# Tuning a minibinder against an ABM domain-containing protein

The target, an ABM domain-containing protein from Alphaproteobacteria: MFIRRTTYRLTPGTDQAAFERDMRDSIRPHEIEGLISTAHVPNDDGSWTVVALWETKVEAMAAAPRLRAEWDRRAGQLTAPPVVETAGVSFWEGA

The starting binder, 64 residues with three helices: SLRKKLGAKSLEEEKAYLENLKEKMKKLKKMKGLSEKEREALIEHLDEMISYVEEDIEKEEAAQ

Co-folded model of the target and the binder:
Amino acid sequence: MFIRRTTYRLTPGTDQAAFERDMRDSIRPHEIEGLISTAHVPNDDGSWTVVALWETKVEAMAAAPRLRAEWDRRAGQLTAPPVVETAGVSFWEGA
Amino acid sequence: SLRKKLGAKSLEEEKAYLENLKEKMKKLKKMKGLSEKEREALIEHLDEMISYVEEDIEKEEAAQ
């Protein structure tokens, strides 16, 4: 199993629950090969992390371009590009 | 949705899917590299999925 984390911060006018619902409806996580489970968790600084559990690293990497496109479409709802971590390494994806 | 994914499966396929979810739950509980909050959130979601599939199987068996 493999973990991918995406840390993000919503603009003040964006509702968290609505953001999660819209993301889920667009991504359709149960239709993505190898995606087992996702959860959005709040951080102490007001940002959020969506943690995704994958069957394999290969499947997670294969889905990455599609997931990036969904984040790019929503860049206007974020205060900065999201930070993606795999195997404990942080990256900026929106740049 | 999970409903759409289950609707595409036979009853036997759905039962196999359930057993796979339970195996993933066991592995998730032992997985390193998760914060406590992350682990608990993933466990909660996976448990909801397991319960949903169990209920769906019960309904399908009762309909036979």

The site centres on target strands bearing the nonpolar Met1, Ile3, Ile36, Val51 and Leu53, with the polar Arg5, His30, Ser37 and Glu55 around them. At the start, binder Leu28, Met31, Leu34 and Leu42 cover much of the nonpolar surface, while binder Glu38 forms a salt bridge with target Arg5.

All structures and outcomes here are computed, with no experimental confirmation. Each round makes its swaps on the best design so far and is judged against it.

## Round 1: L28F/H45T

L28F/H45T is flagged for a predicted affinity loss and is dropped. In the binder's loop, Phe28 meets target Leu53 just as leucine does. On helix 3, Thr45 hydrogen-bonds to the target's Thr38 backbone but gives up histidine's bond and packing with target Ser37. Either swap could be responsible.

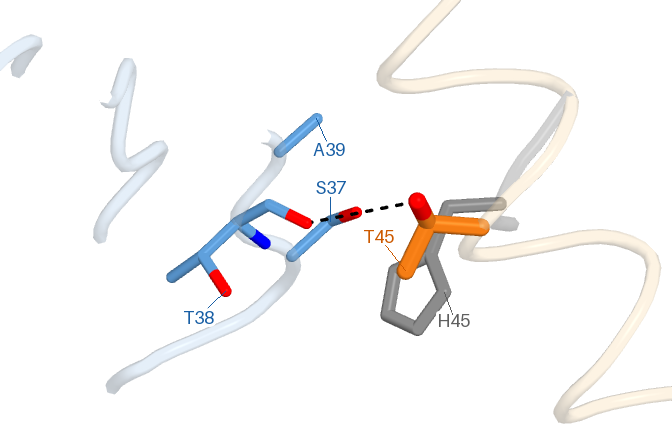
H45T beside target Ser37, Thr38 and Ala39, with the old side chain gray, the new one orange and target residues blue. These views use one predicted model apiece and draw its polar contacts as dashes; the text follows the consensus of the predictions, so the two can differ.

## Round 2: L2S/K37L

I'd call L2S/K37L a predicted loser for binding, and it is set aside. Binder Ser2 lacks leucine's contact with target His30. Binder Leu37 touches target Val41, but its side chain cannot replace lysine's hydrogen bond to the target's Pro42 backbone. Both losses may contribute.

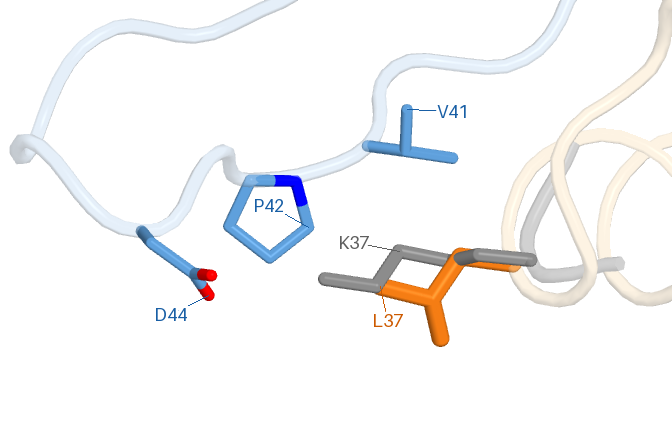
K37L near target Val41, Pro42 and Asp44.

## Round 3: K5E/K24Y

Here is what K5E/K24Y does: it leaves predicted affinity about the same, so it is not adopted. On helix 2, Tyr24 covers target Met1, Ile36 and Glu55 as lysine does, minus the salt bridge to Glu55. That bridge seems dispensable or offset by gains elsewhere. Binder Lys5 only grazes target His30, leaving little to lose.

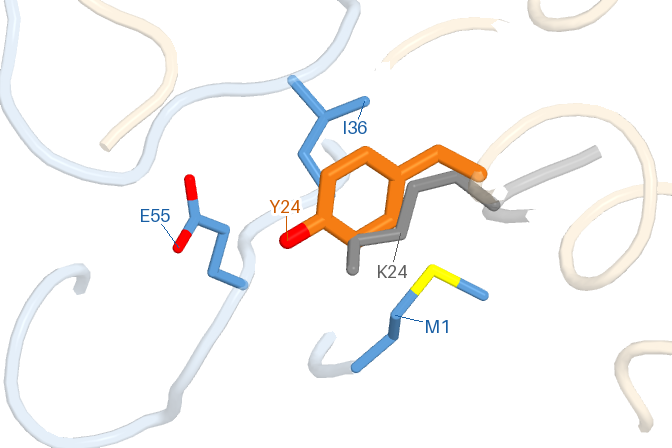
K24Y beside target Met1, Ile36 and Glu55.

## Round 4: K27L/L42Y

With K27L/L42Y applied, predicted binding falls sharply, and the pair is rejected. The variant cannot be placed reliably on the target. Beforehand, binder Lys27 rests on target Met1, and binder Leu42 nestles among target Ser37, Thr38, Val51 and Leu53. Tyrosine may be too large for that niche, though its effect is not isolated.

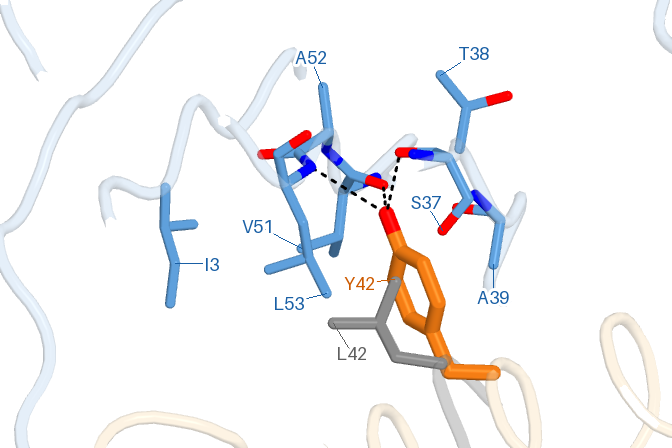
L42Y among target Ser37, Thr38, Val51 and Leu53.

## Round 5: L2Q/E38L

Note that L2Q/E38L is expected to weaken the complex greatly, so it is discarded. No dependable binding arrangement emerges. Leucine at binder position 38 cannot reproduce glutamate's salt bridge with target Arg5, a plausible cause, although replacing binder Leu2 against target His30 may also matter.

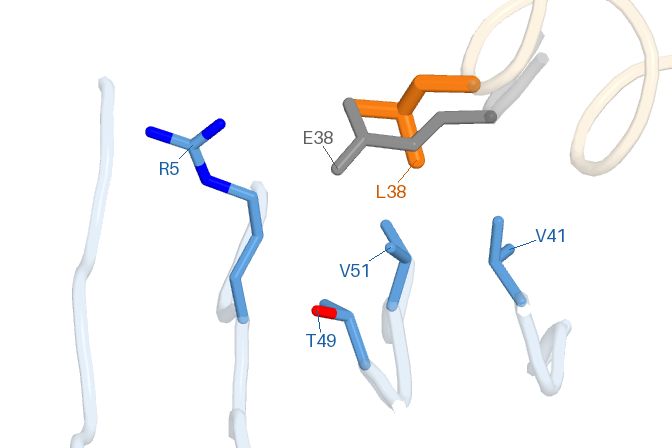
E38L near target Arg5, Val41 and Val51.

## Round 6: K4L/S35M

If the binder undergoes K4L/S35M, the complex is predicted to form about as readily, and the starting design stays. Binder position 4 loses its salt bridge with target Glu31, and loop position 35 its glancing contact with target Arg5. Neither looks essential, though new contacts, including binder Leu6 on target His30, may compensate.

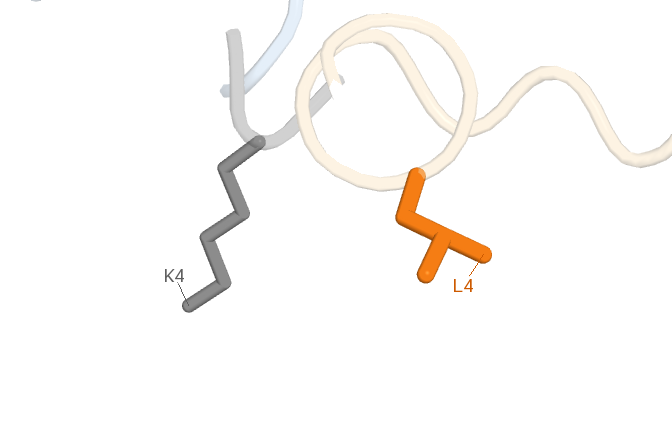
K4L, with the old binder laid onto the new pose and no target residue near enough to draw.

## Round 7: L28N/H45G

L28N/H45G is flagged for a predicted affinity gain and becomes the best design so far. Binder position 28 moves from target Leu53 to Phe91, while Gly45 merely brushes target Ser37 and Thr38, giving up histidine's hydrogen bond.

The whole binder shifts. Its Ser1 now pairs backbone to backbone with target His30 and Ile32, and its Leu2 moves from target His30 to Gly34. Removing bulk from helix 3 and a nonpolar anchor from the loop may together permit this new seating.

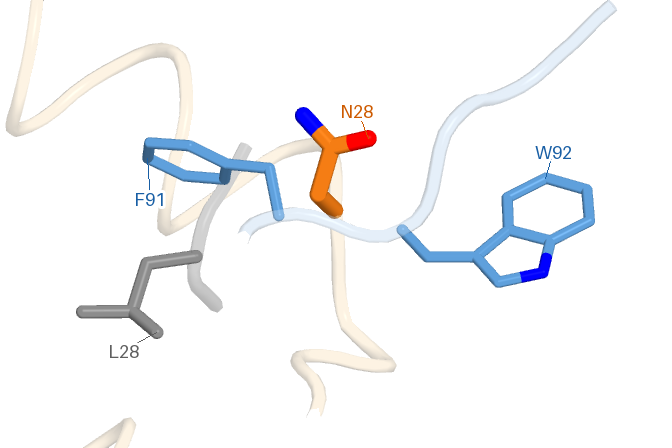
L28N beside target Phe91 and Trp92, with the old binder laid onto the new pose.

## Round 8: L21N/G33P

I'd call L21N/G33P a setback for modelled binding, and it is not kept. Binder Leu21 spans target Ile36 and Phe91, whereas the polar Asn21 reaches only Ile36. Binder Pro33 retains the backbone bond to target Arg5 and adds packing on target Ile3 and Ala87. Thinner helix 2 packing and the loss of binder Ser1's backbone bonds may outweigh that addition.

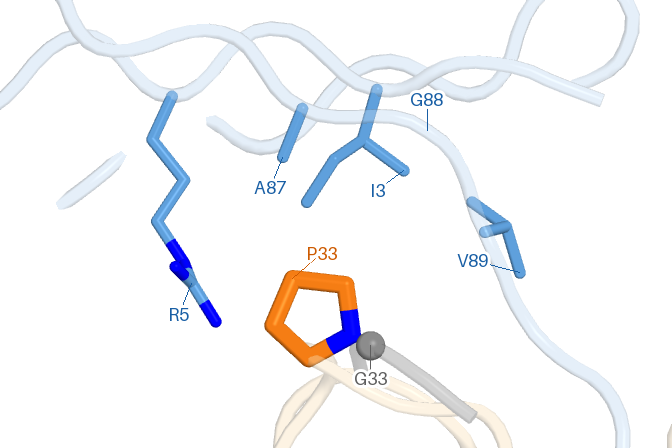
G33P near target Ile3, Arg5 and Ala87.

## Round 9: K5Y/K27Q

What K5Y/K27Q does is hold computed affinity roughly level, so neither swap carries forward. Binder Tyr5 lies against target Glu55 and Glu59 as lysine does, without the salt bridge to Glu59, suggesting that charge is not essential here. Binder position 27 has no lasting target contact in either form.

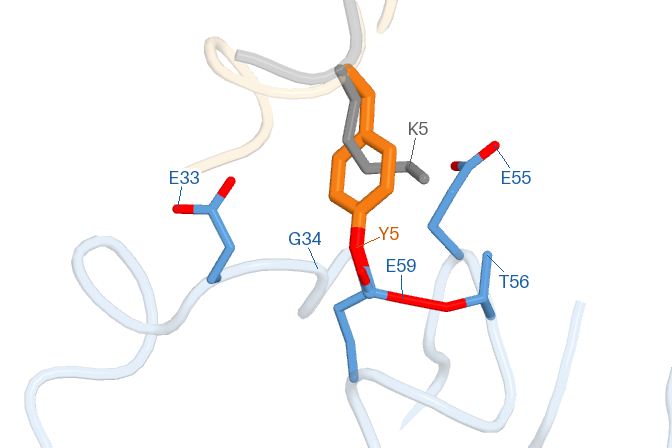
K5Y beside target Glu33, Glu55 and Glu59.

## Round 10: L42V/Y52R

With L42V/Y52R in place, binding is predicted to be greatly reduced, and the pair is dropped. The shorter Val42 keeps target Leu53 but loses Ser37 and Val51. Binder position 52 trades packing on target His30 for a positive charge close to target Arg28, and binder Ser1's backbone bonds vanish. An underfilled niche and charge repulsion are both plausible causes.

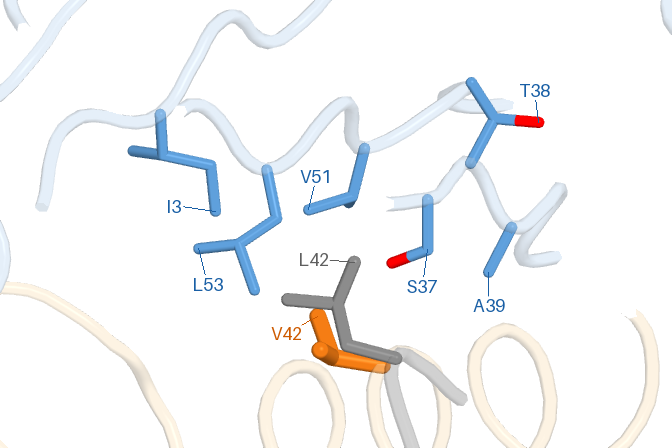
L42V among target Ser37, Val51 and Leu53.

## Round 11: K5L/L21F

Note that K5L/L21F is expected to strengthen the complex, making this the best design so far. Binder Leu5 forgoes the salt bridge but still lies against target Glu55 and Glu59, and gains a backbone hydrogen bond to target Glu33.

Binder Phe21 keeps target Ile36 and Phe91 and extends to Met1 and Leu53. Its broad ring probably covers this nonpolar patch better than leucine, although the two swaps cannot be credited separately.

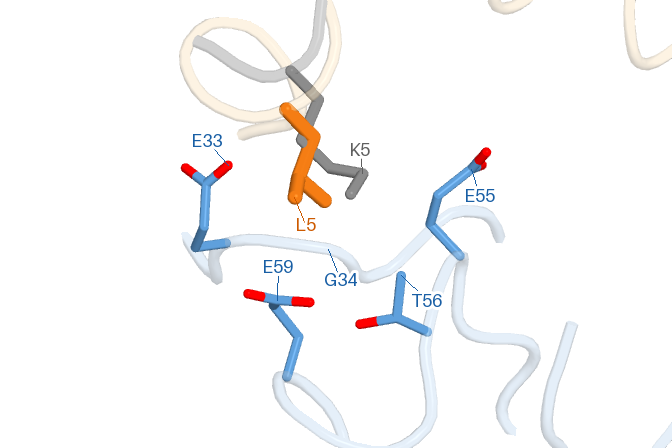
K5L beside target Glu33, Glu55 and Glu59.

## Round 12: M31W/K32N

If the binder takes on M31W/K32N, the modelled complex forms about as readily, and the swaps are left behind. Binder Trp31 adds target Val89 to methionine's contacts with target Met1 and Phe91, but binder Phe21 and Met25 lose that same Phe91, perhaps an even trade. Binder Asn32 preserves lysine's backbone pairing with target Ser90 and its contact with Trp92.

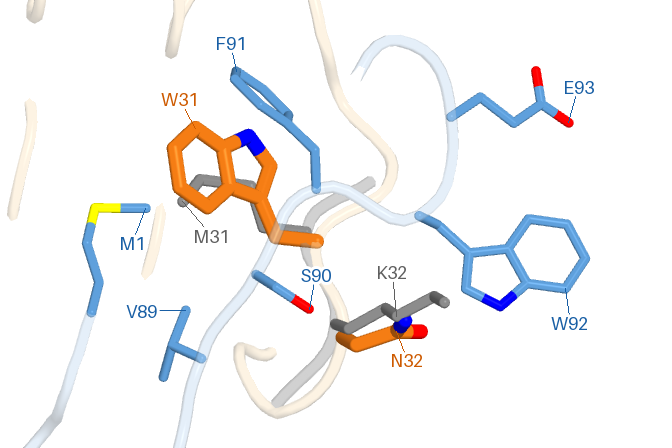
M31W/K32N near target Met1, Val89, Ser90, Phe91 and Trp92.

## Round 13: L34W/E48D

L34W/E48D draws a flag for lower predicted affinity and is rejected. In the binder's loop, Trp34 keeps target Val89 but exchanges Ile3 for Met1 and Leu53. On helix 3, Asp48 loses glutamate's salt bridge with target Arg24, probably because it is one carbon shorter. Either change could explain the decline.

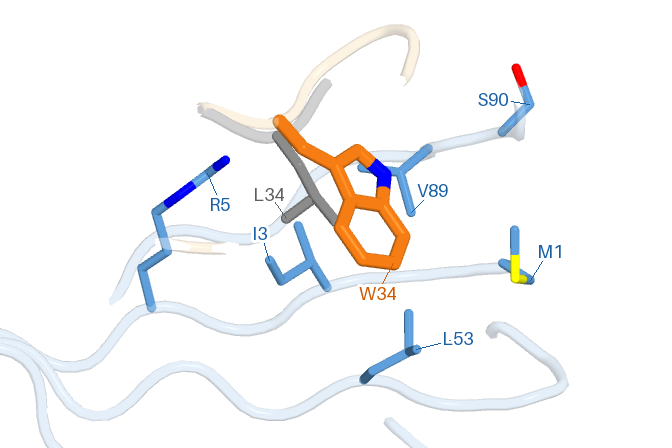
L34W among target Met1, Ile3, Leu53 and Val89.

## Round 14: L5K/N28L

I'd call L5K/N28L a heavy loser for predicted binding, and it is discarded. Both swaps restore starting residues, and the binder shifts. Its Leu28 returns from target Phe91 to Leu53, its Lys5 leaves target Glu55 and Glu59 for the stretch around His30, and its Ser1 loses its backbone bonds. Because Lys5 is compatible with the round 7 seating, the reversal hints that Asn28 helps maintain that arrangement.

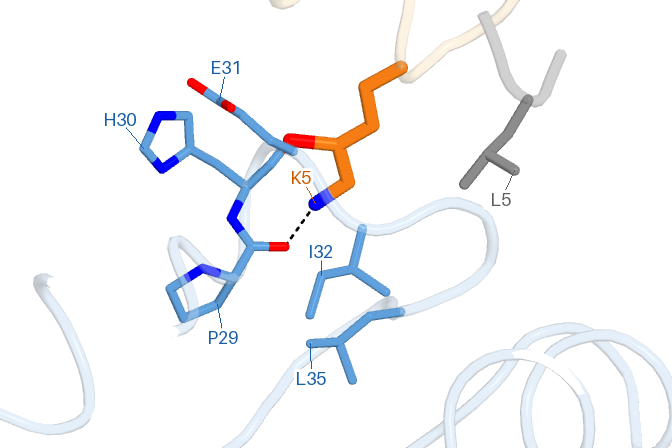
L5K near target Pro29, His30, Glu31 and Ile32, with the old binder laid onto the new pose.

## Round 15: S1L/E38Q

Here is the effect of S1L/E38Q: predicted affinity drops, so the pair is not kept. Binder Leu1 loses serine's backbone bonds with target His30, Ile32 and Gly34, and neighbouring helix 1 contacts loosen. Binder Gln38 stays on target Val51 but offers target Arg5 a neutral hydrogen bond in place of a salt bridge. Both changes could carry a cost.

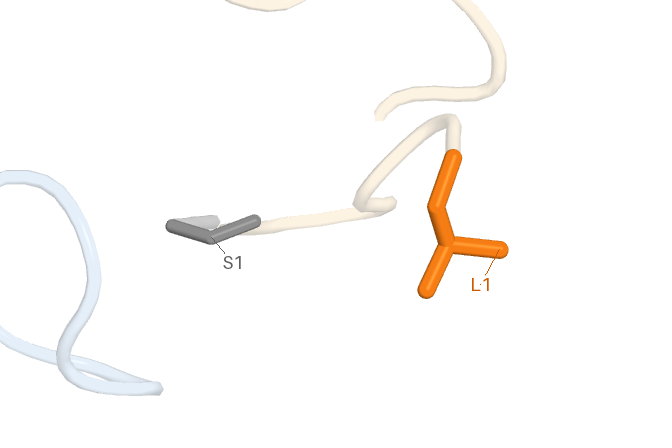
S1L, with the old binder laid onto the new pose and no target residue within drawing range.

## Round 16: L2I/Y17W

With L2I/Y17W applied, modelled binding is roughly maintained, and the best design so far stands. Binder Ile2 keeps target Gly34 but releases Ile36. Binder Trp17 picks up that Ile36 while giving up tyrosine's hydrogen bond to target Glu55. The new packing may balance the losses.

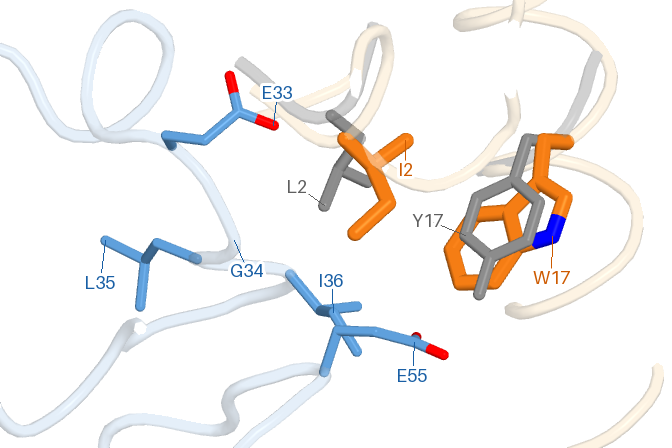
L2I/Y17W beside target Gly34, Ile36 and Glu55.

## Round 17: L5K/M49T

Note that L5K/M49T is expected to weaken the complex, so it is set aside. Unlike leucine, binder Lys5 finds no stable partner despite the target's glutamates, and binder Ser1's backbone bonds disappear. On helix 3, Thr49 keeps target Pro29 and His30 but lacks methionine's reach to Leu35. Together these probably loosen the hold on that target loop.

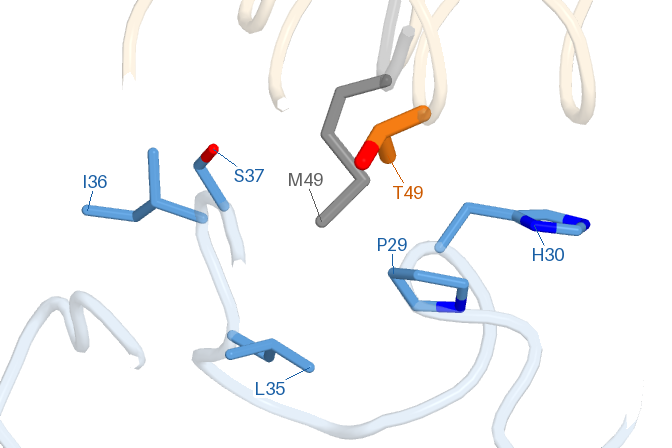
M49T near target Pro29, His30 and Leu35.

## Round 18: E38R/G45L

If the binder undergoes E38R/G45L, the complex is predicted to form far less readily, and the pair is rejected. No trustworthy placement is found, so explanations rest on the earlier structure. Binder Arg38 would face the like charge of target Arg5, and binder Leu45 might crowd target Ser37 and Thr38.

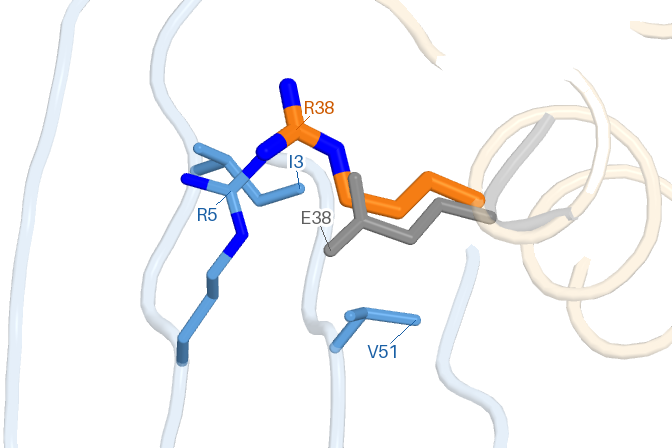
E38R near target Ile3, Arg5 and Val51, with the variant laid onto the earlier design's pose.

## The final design: K5L/L21F/L28N/H45G

The best design overall comes from round 11 and is predicted to bind far better than the start.

Its sequence: SLRKLLGAKSLEEEKAYLENFKEKMKKNKKMKGLSEKEREALIEGLDEMISYVEEDIEKEEAAQ

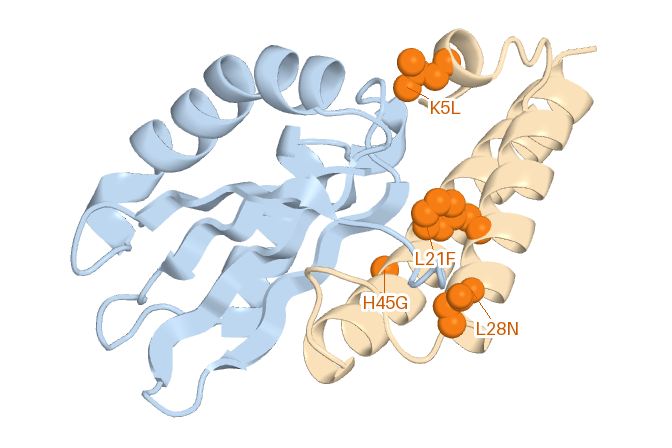
The final complex, with the target pale blue, the binder pale orange and side chains that differ from the start as orange spheres.

## What this target wants

The predictions favor a nonpolar centre of well-fitted side chains. Binder Leu42 sits against target Val51 and Leu53, aromatic Phe21 spans target Met1, Ile36, Leu53 and Phe91, and binder Leu34 covers target Ile3 and Val89. Glycine at binder position 45, paired with the polar Asn28, accompanies the preferred seating.

At the edges, they favor glutamates at binder positions 38 and 48, facing target Arg5 and Arg24, and binder Lys37 bonded to the target's Pro42 backbone. They also favor backbone pairing from binder Ser1 to the target's His30 to Gly34 stretch, with nonpolar Leu5 and Met49 on the binder supporting that end of the interface.

The predictions argue against resizing binder Leu42, removing or reversing the charge at 38, shortening 48 or 49, adding bulk at 45, restoring leucine at 28, or placing a positive charge at 52. Since every round pairs two swaps, each single-position preference remains an inference.